Biochemist: The target is a BrnT family toxin from Anaerolineae: MKKQKALKFHWEAQKAARNEDKYGVTFEVASSVFQDWHAVYFDDEEHSQNEKREMVIGRASDRRILTCFFTRTNDAVHIIAARLATHREKKEYADANNSRVIYQIK

The starting nanobody, numbered sequentially, is: QVQLVESGGGLVQAGGSLRLSCAASGSTSNIISMGWYRQAPGKQRDFLAVITGGGNTDYADSVKGRFTISRDNAKNTAYLQMNSLKVEDTAVYYCAARSLSNLYDRYWGQGTQVTVSS

Predicted starting complex, target first:
Amino acid sequence: MKKQKALKFHWEAQKAARNEDKYGVTFEVASSVFQDWHAVYFDDEEHSQNEKREMVIGRASDRRILTCFFTRTNDAVHIIAARLATHREKKEYADANNSRVIYQIK
Amino acid sequence: QVQLVESGGGLVQAGGSLRLSCAASGSTSNIISMGWYRQAPGKQRDFLAVITGGGNTDYADSVKGRFTISRDNAKNTAYLQMNSLKVEDTAVYYCAARSLSNLYDRYWGQGTQVTVSS
Repeated sequence: MKKQKALKFHWEAQKAARNEDKYGVTFEVASSVFQDWHAVYFDDEEHSQNEKREMVIGRASDRRILTCFFTRTNDAVHIIAARLATHREKKEYADANNSRVIYQIK
Repeated sequence: QVQLVESGGGLVQAGGSLRLSCAASGSTSNIISMGWYRQAPGKQRDFLAVITGGGNTDYADSVKGRFTISRDNAKNTAYLQMNSLKVEDTAVYYCAARSLSNLYDRYWGQGTQVTVSS
């Protein structure tokens, strides 16, 4: 019987360093977005030619709203890039969380 | 696939306490977080609390200080301890989970009724 305590994260060190230099966001902080219950996920179809690439908009541990780009397996996330959410993306996050309409269970 | 089963609901007097349980079964190895919602008749389903696999928690303002979420990772079970219950807490309480294998939606339990009488 398999037990899971925490989601695993991986990334390429050089990409993480470039991302921090460019956007002021470490991948350590970006990974905290996946702990945001209210995070909103999308397919990144534009960049999903060879592997399914996805994006998430969510609140990081440092309180910023970030957009994180990633791929995943069944038990791990590979972070590709992360930056501050744009104004439009912050609106997407707010709109998804202001809607309290929950799909009916039946 | 993940199934969630709530238990522990019932009738309680105002000021009393209840503890809800949510047992997860199925493909539980990739559950990221578990949470609780409630829905009173004619109202939208409201977020209450969430706990991650690493133990981080967050609460709706309306229940901070009265409700505590916890989890037993070995049993894949989340708990909601509800203290100082008010008539306004009367609702169906739903467990929810987010899984790495289904990031765009949540899994939901069937709900358990909590009724707080004056």

Structural biologist: All structures and binding effects here are computed, not measured.

Biochemist: What do the CDR3 replacements A96F and A97I do in the first trial?

Structural biologist: The modelled interaction gets weaker. Binder A96 rests against target W37 and A97 grazes it, but neither replacement keeps a steady contact, and binder S33 loses W37 too. Perhaps there is too little room for such bulk. The starting design remains the template, the best design so far.

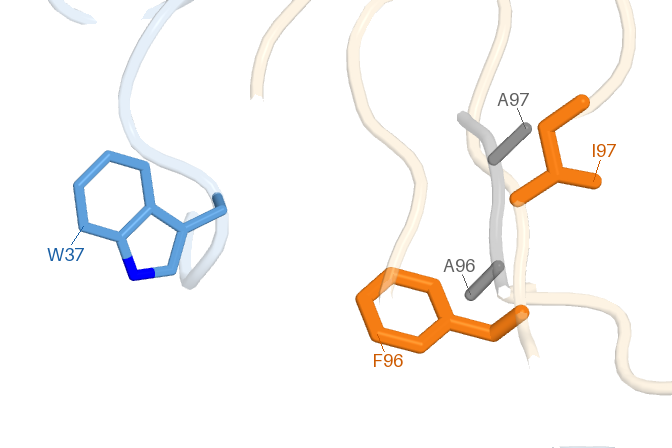
A96F and A97I near target W37, with old side chains gray, new ones orange and target residues blue. Each close-up shows one of several predicted models, with close polar atoms joined by dashes; the text goes by what most predictions agree on, which may be fewer bonds.

Biochemist: What about S29D, G54S and Y104W, one in each CDR?

Structural biologist: The predicted interaction weakens, with no reliable pose to explain why. In the template, binder Y104 hydrogen-bonds to target D43 and E54, which tryptophan might not reproduce.

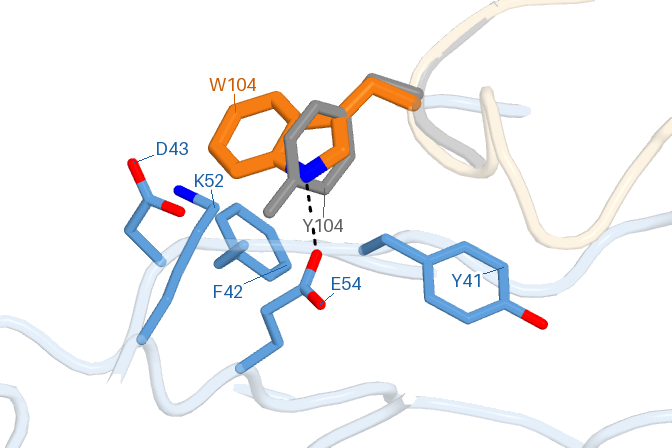
Y104W beside target Y41, F42, D43 and E54.

Biochemist: And I31Y with I32Y, in CDR1?

Structural biologist: Modelled strength is about the same, so the template stays. Binder position 31 trades a backbone hydrogen bond to target Q4 for packing against K5, A6 and L7 and a bond to Q35. Binder position 32 loses its faint contacts. Gains and losses may cancel.

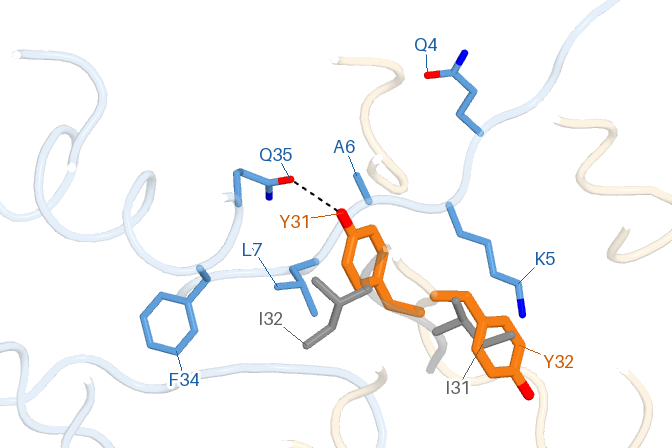
I31Y and I32Y near target Q4 to L7 and Q35.

Biochemist: How do T52Y and G54E in CDR2 fare alongside A96F?

Structural biologist: They give a much weaker modelled interaction and no trustworthy pose. Binder T52 and A96 originally sit against target Q35 and W37, respectively, where large rings may not fit.

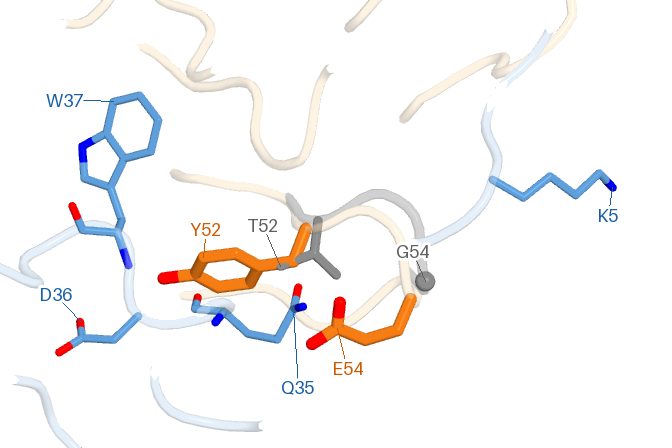
T52Y and G54E laid onto the earlier pose, near target Q35, D36 and W37.

Biochemist: What does L100Y do alone in CDR3?

Structural biologist: The modelled interaction gets much stronger, making this the template. Like leucine, tyrosine packs against target L7, R72 and N74 and bonds to R72 through its own backbone. In a shifted pose, it also reaches target K5 and V77 and hydrogen-bonds to the T73 and A76 backbone. A ring with a polar tip seems to suit this mix of hydrophobic surface and exposed backbone. Elsewhere, binder R106 gains a bond to target N97, while binder I31 loses its bond to Q4.

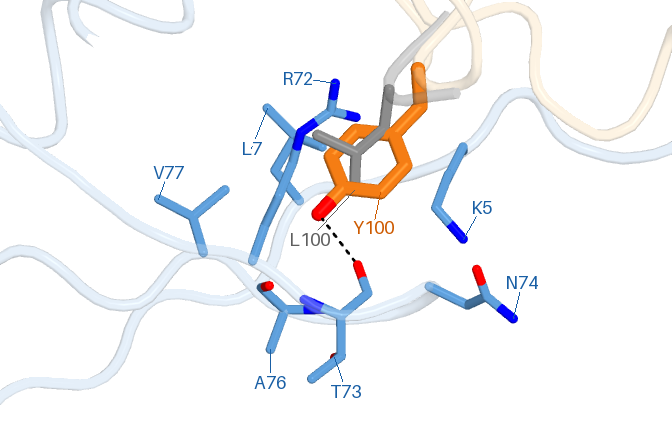
L100Y among target L7, R72, T73, A76 and V77.

Biochemist: What comes of S33A in CDR1 with T52D and G53Y in CDR2?

Structural biologist: A stronger predicted interaction, so all three enter the template. Binder Y53 lies against target Q4, which glycine only brushed, while binder D52 makes little contact. Binder A33 keeps serine's contact with target W37 and may suit that ring by being less polar, but no replacement can be credited separately.

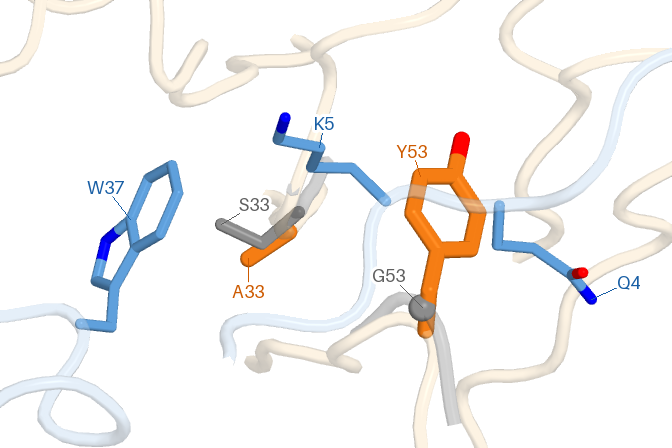
G53Y and S33A with target Q4, K5 and W37.

Biochemist: How about S29Y, V50F and Y104W?

Structural biologist: The modelled interaction becomes far weaker. Binder Y29 stays peripheral and F50 still meets target W37. Binder W104 keeps its packing against target Y41 and F42 but lacks the hydrogen bond to E54. The pose shifts, possibly to accommodate the larger rings, and binder R98 loses its packing against target Y41.

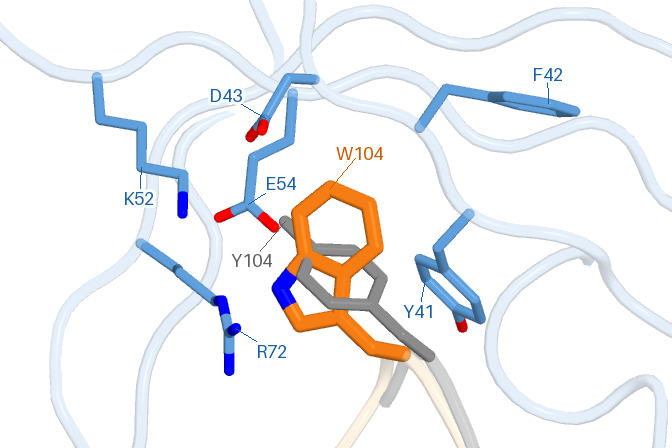
Y104W near target Y41, F42, D43 and E54.

Biochemist: And Y53N with Y104F?

Structural biologist: That pair greatly weakens the predicted interaction. Binder N53 retains target Q4 and adds a bond to the K5 backbone. Binder F104 still lies against target Y41 and F42 but has no hydroxyl to offer E54. That loss is a plausible cause, though it isn't isolated.

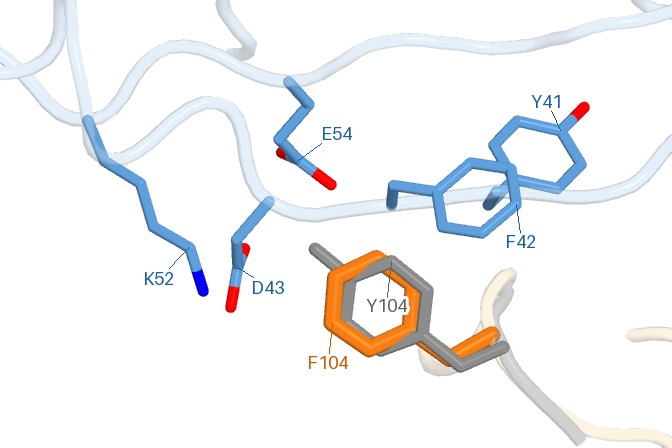
Y104F beside target Y41, F42, D43 and E54.

Biochemist: What happens with A96V, A97G and Y104L?

Structural biologist: The modelled interaction is much weaker, and no dependable pose emerges. Leucine lacks the ring and hydroxyl that meet target Y41, F42 and E54, while the other replacements may disturb the fit around target W37.

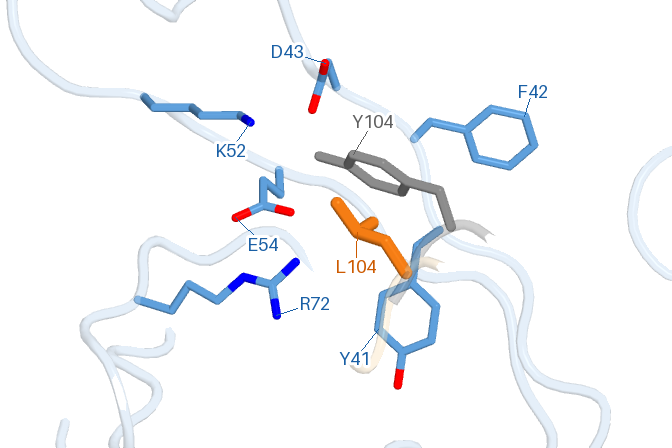
Y104L with target Y41, F42 and E54.

Biochemist: What about Y53L, Y100N and L103F?

Structural biologist: The predicted interaction weakens sharply. Binder L53 keeps target Q4, and in a shifted pose binder F103 extends leucine's contacts with target Y41 and R72 to L7, F34, F70 and V77. But binder N100 only skims the surface, without tyrosine's hydrogen bonds, which probably outweighs any gain.

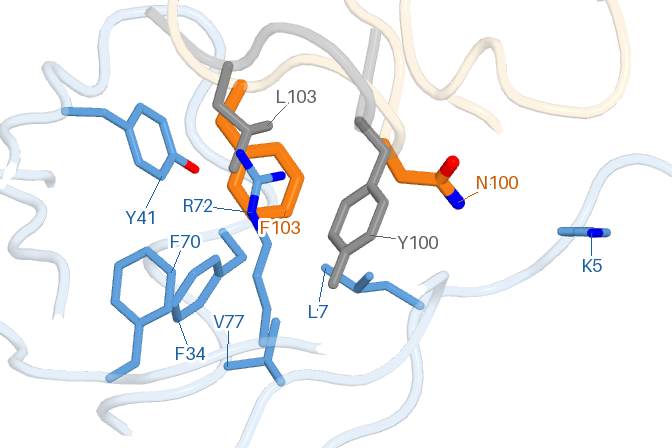
Y100N and L103F among target L7, F34, Y41, F70 and R72.

Biochemist: And R98D with Y100F?

Structural biologist: Far weaker in the model, with no convincing pose. Binder R98 donates hydrogen bonds to the backbone of target W37 and A39, which a short, negative aspartate is unlikely to replace. Phenylalanine also removes the hydroxyl at binder position 100, so either could be responsible.

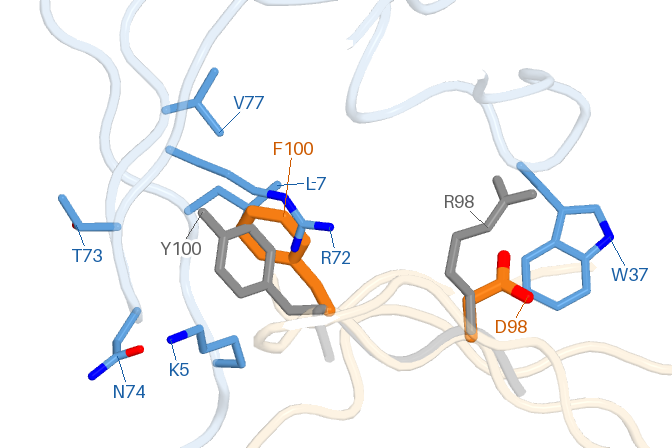
Y100F and R98D laid onto the earlier pose, near target L7, W37, R72 and T73.

Biochemist: How does the trial of Y53L and L103V go?

Structural biologist: It leaves the modelled interaction much weaker. Valine may be too short to reach target Y41 and R72 as binder L103 does, but the pose is too uncertain to tell.

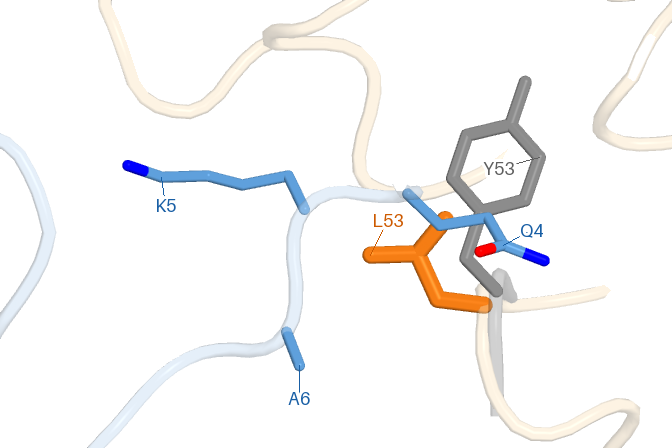
Y53L laid onto the earlier pose, beside target Q4, K5 and A6.

Biochemist: What do I32T, Y100L and L103F do together?

Structural biologist: They weaken the predicted interaction greatly. Binder T32 gives up isoleucine's packing against target K5 and L7, and binder L100 loses the bonds to target T73 and A76. Binder F103 again spreads over more hydrophobic surface, apparently without compensating.

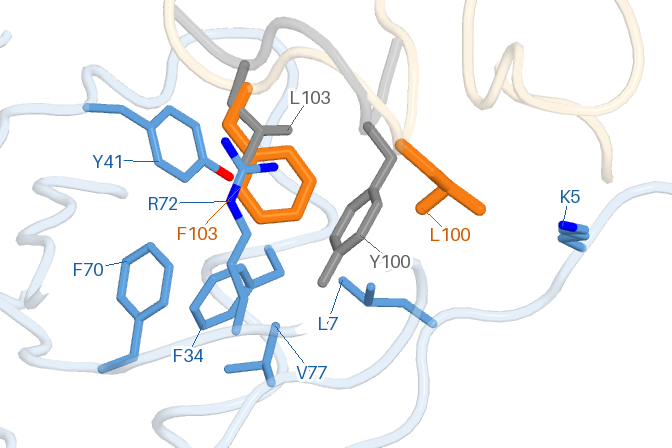
Y100L and L103F near target K5, L7, Y41, F70 and R72.

Biochemist: And N56L in CDR2, with L103M and R106V in CDR3?

Structural biologist: A far weaker modelled interaction results. Binder position 56 has no stable contact either way, and M103 exchanges target R72 for L7. Binder V106 still touches target W37 but loses arginine's hydrogen bond to its backbone, suggesting that packing alone may not suffice there.

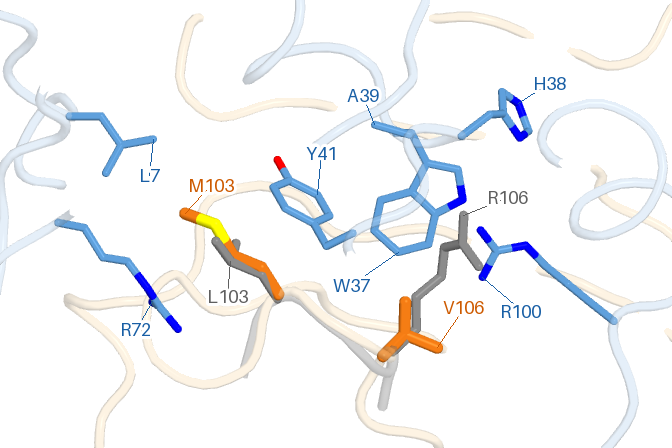
L103M and R106V with target L7, W37, Y41 and R72.

Biochemist: What about S29G, Y100T and L103I?

Structural biologist: The predicted interaction gets much weaker. The pose moves, and binder T100 retains only target L7, probably being too short to fill tyrosine's place. Binder I103 keeps target Y41 but swaps R72 for L7 and F34, while binder position 29 remains marginal.

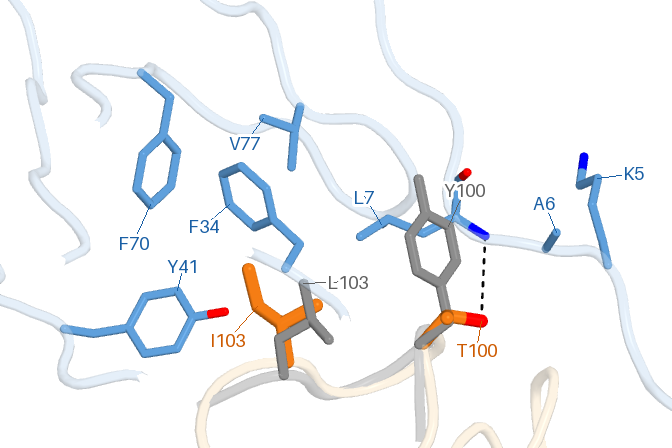
Y100T and L103I near target L7, F34 and Y41, with the old binder laid onto the new pose.

Biochemist: And G35A in CDR1 with Y53S?

Structural biologist: The modelled interaction grows stronger, and both are kept. Binder A35 settles against target W37, which glycine hardly reached, while binder S53 gives up tyrosine's packing against target Q4. The added methyl may fill a small gap, although the two effects aren't separated.

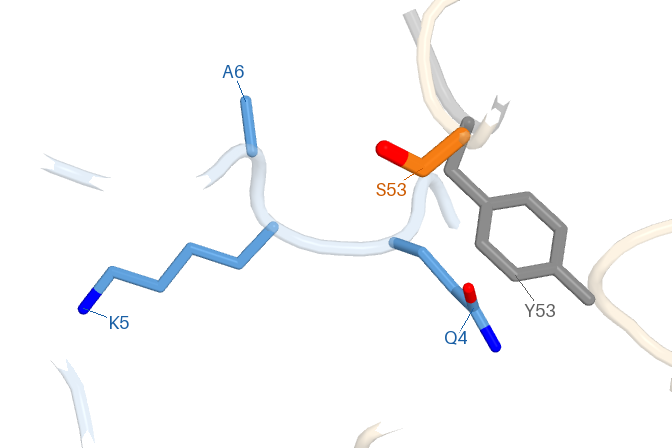
Y53S beside target Q4, K5 and A6.

Biochemist: Which design is best overall?

Structural biologist: The one carrying S33A, G35A, T52D, G53S and L100Y, with a confident predicted interface and a much stronger modelled interaction than at the start: QVQLVESGGGLVQAGGSLRLSCAASGSTSNIIAMAWYRQAPGKQRDFLAVIDSGGNTDYADSVKGRFTISRDNAKNTAYLQMNSLKVEDTAVYYCAARSYSNLYDRYWGQGTQVTVSS

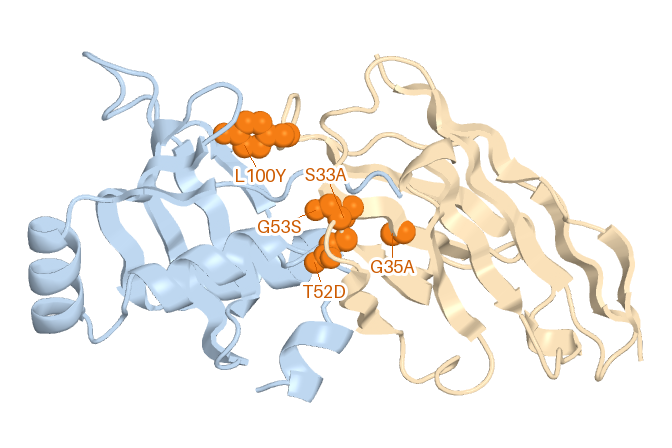
The final complex, with the target pale blue, the binder pale orange and side chains that differ from the start as orange spheres.

Biochemist: So what does this target want from a binder?

Structural biologist: The predictions favor a close enclosure of target W37, built from small binder residues A33, A35 and A96, hydrophobic V50, and the framework aromatics Y37 and F47. Binder R98 and R106 add long side chains that hydrogen-bond to the target backbone there.

The clearest preference is tyrosine at binder position 100, packing against target L7 and V77 and bonding to the T73 and A76 backbone. Combined replacements also suggest keeping binder L103 against target Y41 and R72, and binder Y104 with its hydroxyl toward target E54. Binder position 53 needs no large ring.

The predictions argue against crowding target W37 with bulky residues, or giving up the CDR3 tyrosines' and arginines' hydrogen bonds, even when hydrophobic contact grows elsewhere.